# Fitting a helical minibinder to a SnoaL-like domain

## The starting design

The starting design was an 82-residue helical minibinder directed at a SnoaL-like domain-containing protein from Actinomycetes. Nothing here was measured experimentally: all structures and binding effects are computational predictions.

Target sequence: MTETTTRSETPAGHRLGQYVRFWNAPTEQEQLELAAAAFADGVEYRAEIGILSGTQALMDFRNQFVAHLGGAALRLRERPRVHHDRARLRWQILTEDGDGAPFATGTDVLHLDEDGRITSVTAFLDQAPEGFEPAAHH

Starting binder sequence: ERRRREESEERRRRRLRRRRLIFYLIAADFAMIILAESGGDPDVERLVRELRSLLRNEGTDEAFEEFLRMFRELIERAERER

Folding the sequences together gives this model.
Amino acid sequence: MTETTTRSETPAGHRLGQYVRFWNAPTEQEQLELAAAAFADGVEYRAEIGILSGTQALMDFRNQFVAHLGGAALRLRERPRVHHDRARLRWQILTEDGDGAPFATGTDVLHLDEDGRITSVTAFLDQAPEGFEPAAHH
Amino acid sequence: ERRRREESEERRRRRLRRRRLIFYLIAADFAMIILAESGGDPDVERLVRELRSLLRNEGTDEAFEEFLRMFRELIERAERER
Repeated sequence: MTETTTRSETPAGHRLGQYVRFWNAPTEQEQLELAAAAFADGVEYRAEIGILSGTQALMDFRNQFVAHLGGAALRLRERPRVHHDRARLRWQILTEDGDGAPFATGTDVLHLDEDGRITSVTAFLDQAPEGFEPAAHH
Repeated sequence: ERRRREESEERRRRRLRRRRLIFYLIAADFAMIILAESGGDPDVERLVRELRSLLRNEGTDEAFEEFLRMFRELIERAERER
């Protein structure tokens, strides 16, 4: 009867829920609480443009990101995949100014420690906003 | 009818251009967070403000090309200072 356990009911699934809620949390206090629950000390957010380190850097980025969009929501496009100490989240960014299409979509690969806390996030942009050409690589 | 189609298409192009500029502004802010670790250099802060101003201009192609050039310079500086 209780064999059907959703991923949100496992320790890892709970942690991933806190991660998503961190990006969607509107206040500094909620962000700090969710970050303390989800992230290891010195968490790294590794994007193509560079690497952010620590909760404050992630909060700064998150808040500036949402402000530029005039409001945004991060929503998963599918159920997370988890195995061992890795998780894959496929997300989309939704804004009210959209015409039914996401602003962008991407994929985060999370590394987890033994307590299930996130030690790093590797973020890939899967679909940039229409008309975007990324900065040149080296 | 044709005129209405043309006005609707122009509104769509402006929306897409605005979304593109916002995305670059987000990338510039990401770079500024990295550069803030360099101690708030006034020249770096000025460059970032200029990038933000260029991003906020509803752009001619020239403004957009200028943004791409300044953005690359900012990232290269951030990488050198780490």

The binder met the target through helix 1. Toward one end, binder L16, R20, F23 and Y24 lay along the target loop from P129 to F132. F23 also reached target F103 and L125, while binder R19 touched F103 and R18 formed a salt bridge with target D97.

In the middle, binder I22, L25, I26 and D29 gathered around target H68, with D29 hydrogen-bonded to it. Farther along, binder F30, I33 and I34 covered a largely nonpolar surface that included target Y45, G50, L52 and F61. Each candidate was made from, and compared with, the best design so far, called the baseline.

## Along helix 1

The first candidate, A27G/E37Q, was predicted to be a better binder than the starting design. Binder position 27 only grazed target I49, as either alanine or glycine. E37 had made no steady contact, whereas Q37 rested against target S53 and hydrogen-bonded to its backbone. Elsewhere, binder D29 stopped packing on target H68 but kept its hydrogen bond. A neutral amide can donate a hydrogen bond as well as accept one, which may suit exposed backbone, though neither edit was tested alone. Both entered the baseline.

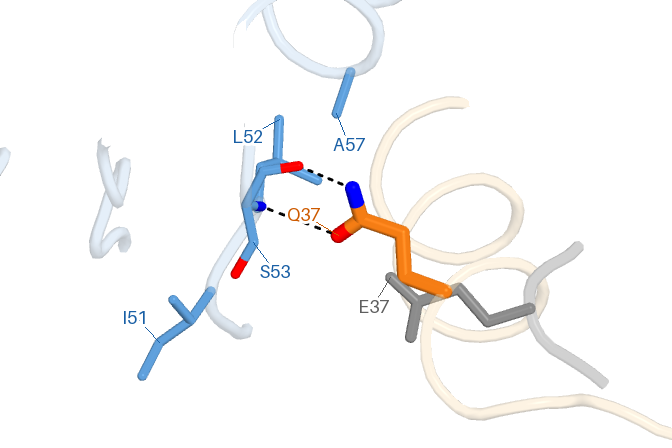
E37Q beside target I51, L52, S53 and A57, with the old side chain in gray, the new one in orange and target residues in blue. Only one of the repeated predictions is pictured each time, with dashes for its possible hydrogen bonds; the text counts only contacts that most of the models share.

In the F23Q/L25T/D29H candidate, the predicted hold on the target was much weaker, and no reliable pose emerged. Binder F23 had nestled among target F103, L125, P129 and F132, while L25 and D29 had met H68. Trading an aromatic ring for a polar amide in such nonpolar surroundings was probably costly, but all three edits could have contributed.

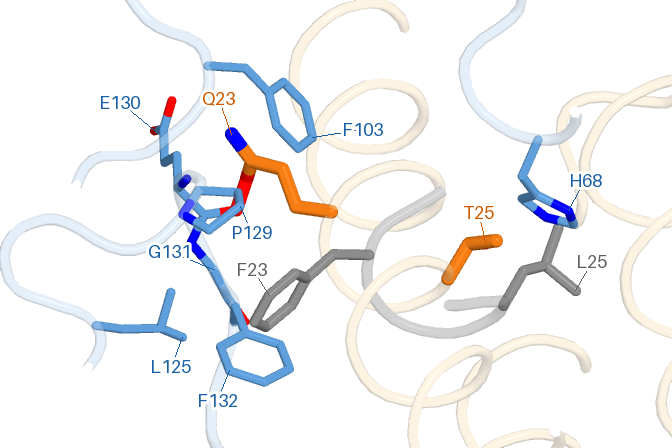
F23Q and L25T, with target H68, F103, L125 and P129 through F132.

## Helix 3 and the patch at target H68

Applied to the baseline, R72W was predicted to disfavor binding. Binder R72, on helix 3, had no steady target contact to lose, and the variant could not be placed with confidence. The contacts did not explain the decline, and the edit was set aside.

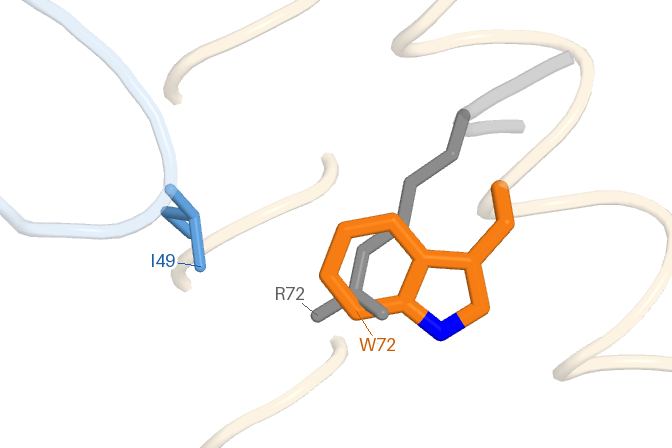
R72W near target I49, with the variant laid onto the baseline pose.

The I22T candidate, set against the baseline, was computed to be a roughly equivalent binder. Binder I22 had touched target H68, L69 and F103; the smaller threonine kept H68 and L69 but fell short of F103. That contact appeared dispensable here, perhaps because threonine retains isoleucine's branched shape and a methyl group. The baseline kept I22.

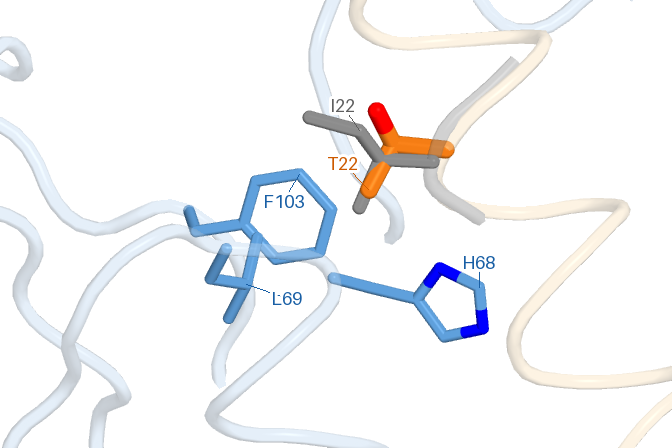
I22T beside target H68, L69 and F103.

D29S/R72W was predicted to be a far worse binder than the baseline, and its pose was uncertain. Binder D29 had leaned on target Q64 and hydrogen-bonded to H68. Because R72W alone had done less harm on the same baseline, the comparison implicated D29S. Serine is shorter and uncharged, and may have been unable to reach the histidine.

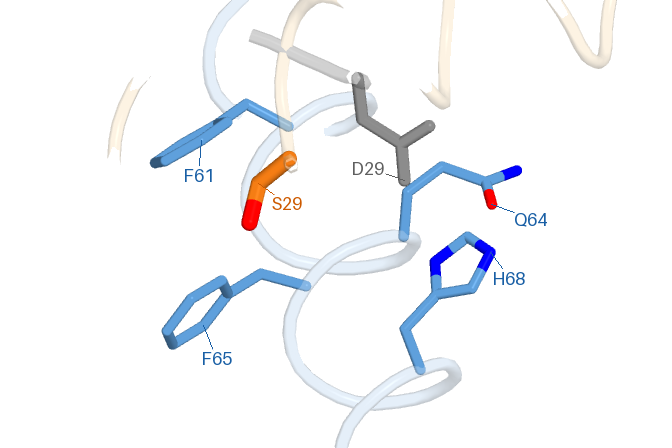
D29S among target F61, Q64, F65 and H68.

With E76D, the modelled hold on the target was weaker, and the binder's placement was unresolved. Binder E76 had no steady contact, so the interface offered no explanation. Aspartate generally supports helices less well than glutamate, making an effect on helix 3 itself possible. E76 stayed.

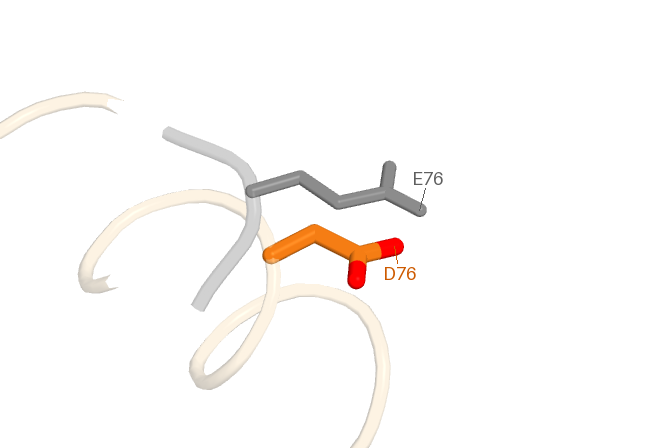
E76D, with no target residue close enough to be drawn.

## The nonpolar face and the target's F132 loop

R20I/I22Y/I26V was predicted to disfavor binding strongly, leaving no trustworthy pose. Binder R20 had touched target G131, I22 had lain by H68, L69 and F103, and I26 had fitted among F61, F65, H68 and F103. Valine may have underfilled that aromatic pocket, or tyrosine crowded its edge; the combined edits could not distinguish these possibilities.

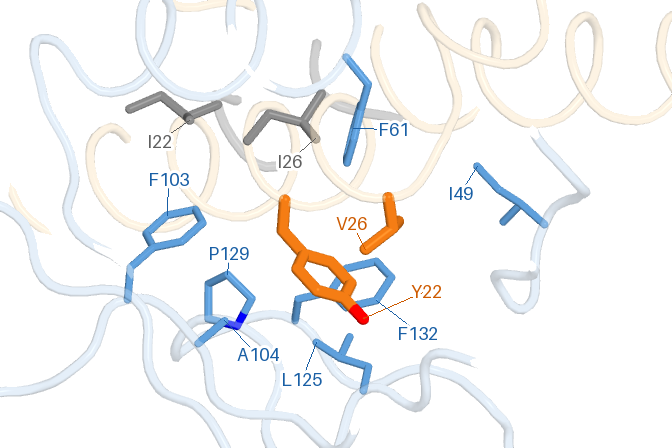
I26V and I22Y laid onto the baseline pose, with target residues including F61, F103, L125 and F132.

Set against the baseline, I22L/F30T was a much weaker binder in the prediction, with no dependable placement. Binder F30 had spanned target Y45, A47, I49, G50, L52 and F61. A small, partly polar threonine could hardly cover the same surface, making F30T a plausible cause, although I22L also altered the side chain facing target H68, L69 and F103.

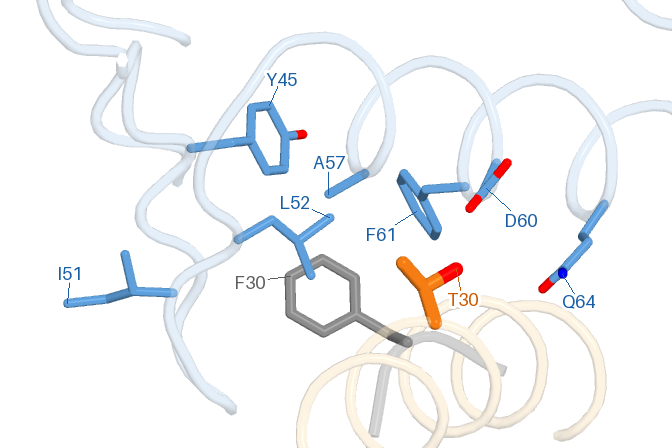
F30T laid onto the baseline pose, with target residues including Y45, L52 and F61.

The R20L/I34V/R72W candidate was predicted to be a better binder than the baseline. Binder L20 kept the arginine's contact with target G131 and added F132. V34 kept G50 but lost the isoleucine's contact with L52. W72, unlike R72, reached the target, lying against F132, P134 and A135. Elsewhere, binder I26 gained target L69, I75 gained I49, and R82 gained I51.

Leucine and tryptophan both offer nonpolar surface suited to a loop bearing phenylalanine and proline. Since R72W had fared poorly alone, any benefit from it apparently depended on the accompanying edits. All three were carried forward.

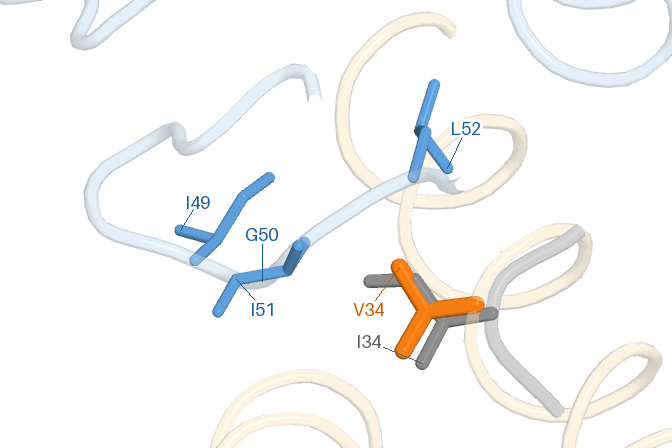
I34V beside target I49, G50, I51 and L52.

In the I26Q candidate, the computed hold on the target was much weaker, and the pose was unreliable. Binder I26 had been surrounded by target F61, F65, H68, L69 and F103. This single edit suggested that the pocket needed a hydrocarbon side chain, since burying an amide costs hydrogen bonds to water that nonpolar neighbors cannot replace.

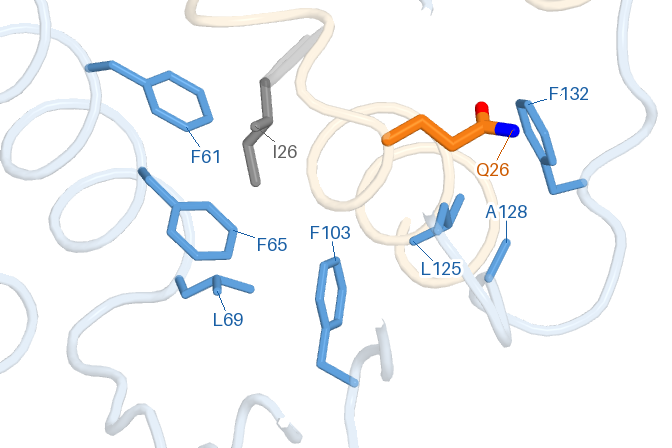
I26Q laid onto the baseline pose, with target residues including F61, F65, L69 and F103.

Applied to the baseline, F23Y was predicted to disfavor binding sharply, and no confident arrangement was found. Binder F23 had sat among target F103, L125, A128, P129 and F132. Tyrosine adds only a hydroxyl, so the site probably lacked either room or a partner for it. An aversion to polar groups would also fit the earlier candidate containing F23Q.

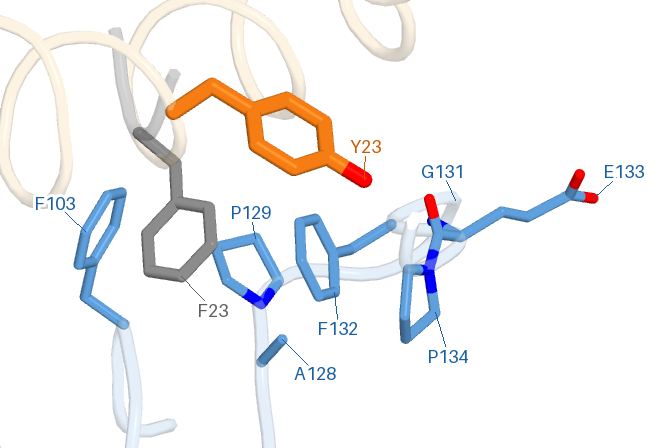
F23Y laid onto the baseline pose, with target residues including F103, A128, P129 and F132.

L16N/D29A/W72Y, set against the baseline, was modelled as a far weaker binder whose pose remained in doubt. Binder L16 had touched target E130, D29 had engaged Q64 and H68, and W72 had covered F132, P134 and A135. Alanine cannot make the side-chain hydrogen bond to H68, and tyrosine presents a smaller ring than tryptophan, but no single edit could be blamed.

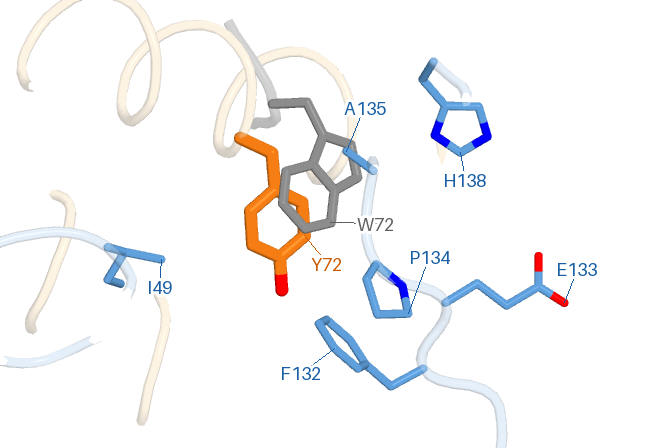
W72Y laid onto the baseline pose, with target residues including I49, F132, P134 and A135.

## Around target I49

The A31L candidate was predicted to bind the target better than the baseline did. Binder A31 had made no steady contact, and L31 just brushed target I49. Binder V34 also gained target L52, while R82 lost I51. The longer side chain may have extended the nonpolar face or adjusted how the helix sat, though so light a contact explained the gain only partly. L31 joined the baseline.

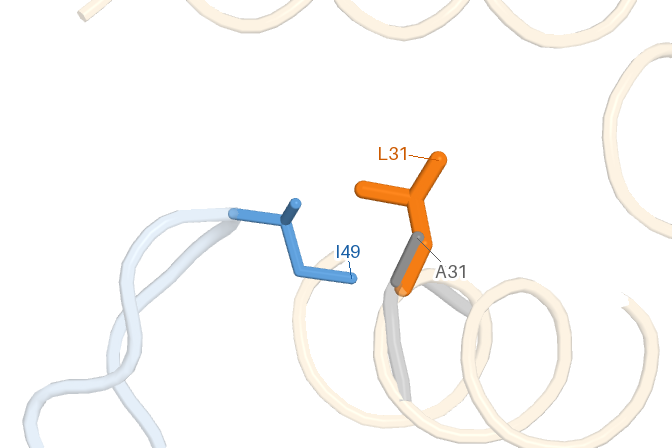
A31L beside target I49.

With G27E, the predicted hold on the target was stronger. Binder G27 had scarcely met target I49, whereas E27 packed against both I49 and F132. Binder Y24 gained a hydrogen bond to the backbone of target E133. Binder W72 and I75 picked up target A135, while giving up H137 and I49, respectively.

No salt bridge appeared for E27, so the benefit probably came from its methylene groups filling space, or from glutamate supporting the helix better than glycine. The edit was kept.

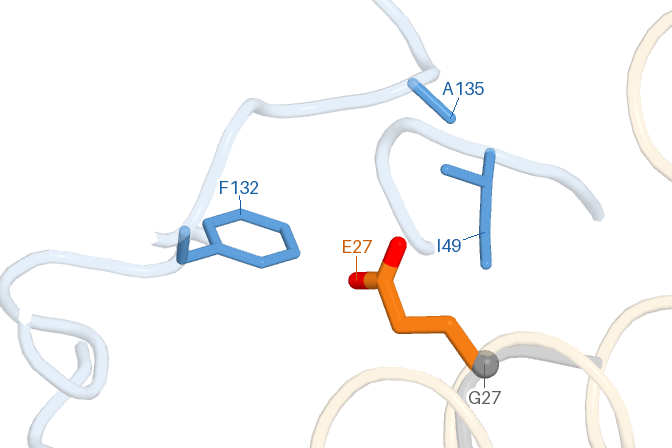
G27E among target I49, F132 and A135.

## Target H68 and the strand at S53

I22L/D29L/R82Q was predicted to disfavor binding heavily and gave no settled pose. Binder I22 had contacted target H68, L69 and F103, D29 had hydrogen-bonded to H68, and R82 had hydrogen-bonded to the backbone of I49. Leucine cannot replace the aspartate's bond, consistent with the other poor results involving position 29. However, I22L had also appeared in an earlier poor candidate, so the cause stayed ambiguous.

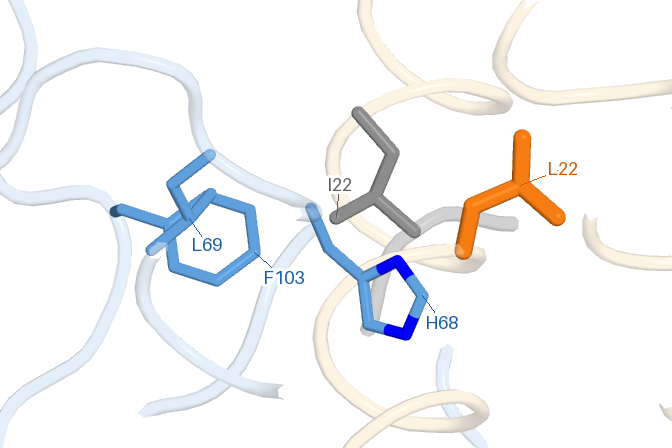
I22L laid onto the baseline pose, beside target H68, L69 and F103.

The L31M/Q37L candidate, set against the baseline, was computed to be a much weaker binder and could not be positioned reliably. Binder L31 had by then packed on target I49, while Q37 touched L52 and hydrogen-bonded to the backbone of I51 and S53. Methionine preserves nonpolar character, but leucine cannot satisfy those backbone groups. Q37L was therefore the likelier cause, although it was not isolated.

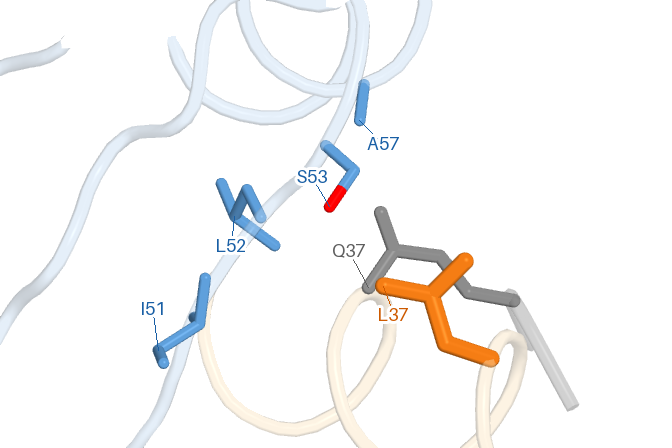
Q37L laid onto the baseline pose, beside target I51, L52, S53 and A57.

I26L/R52E/R82L was predicted to be a better binder than the baseline. Binder L26 retained target F65, H68, L69 and F103 but lost F61, so the pocket evidently tolerated a differently branched hydrocarbon. On binder helix 2, R52 had hydrogen-bonded to target Q64, whereas E52 packed on H68. Binder L82 made no steady contact, giving up the arginine's bond to the backbone of target I49. An acidic group near the histidine may have helped, but the contacts did not clearly explain the gain. All three edits were retained.

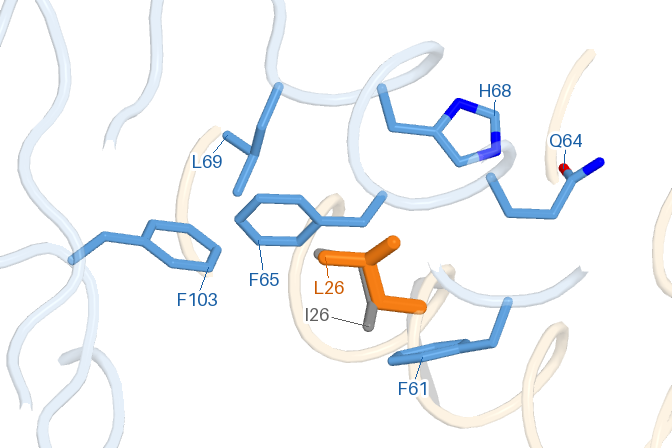
I26L among target F61, Q64, F65, H68, L69 and F103.

## The resulting complex

That candidate was the best overall, with a confidently modelled interface and far better predicted binding than the starting design. It differed from the start by R20L/I26L/A27E/A31L/I34V/E37Q/R52E/R72W/R82L.

Final binder sequence: ERRRREESEERRRRRLRRRLLIFYLLEADFLMIVLAQSGGDPDVERLVRELESLLRNEGTDEAFEEFLRMFWELIERAEREL

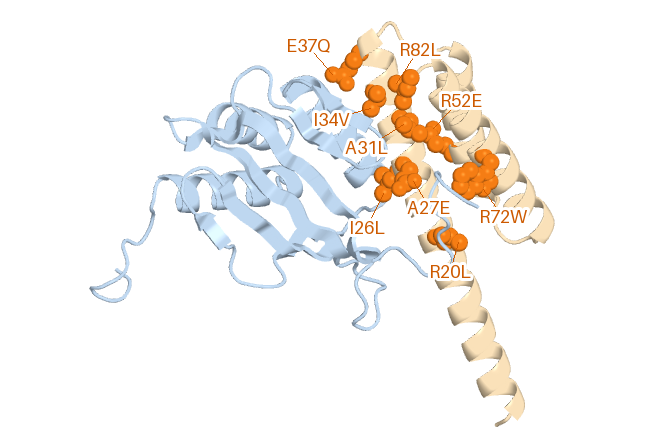
The whole final complex, with the target in pale blue, the binder in pale orange and side chains that differ from the start as orange spheres.

## What this target wants

The predictions favored a nonpolar stripe along binder helix 1: phenylalanine at 23 between target F103 and F132, leucine or isoleucine at 26 beside F65 and L69, and F30 with I33 over L52 and F61. Single edits gave the firmest support for 23 and 26. Polar residues bordered this stripe, with binder D29 bonding to target H68 and Q37 to the backbone at S53. Binder R15 and R19 paired with target D99 and D97, though their value was untested.

At the edges, the predictions favored more reach toward target I49, through binder E27 and L31. Binder L20 and W72 lined the target's F132 loop, but W72 was favored only in combination, and position 22 tolerated threonine.

The predictions argued against polar groups at binder 23 or 26, even a single hydroxyl at 23, and against shortening E76 to aspartate. With less certainty, because the edits came in groups, they also argued against shrinking F30 or giving up the hydrogen bonds of D29 and Q37.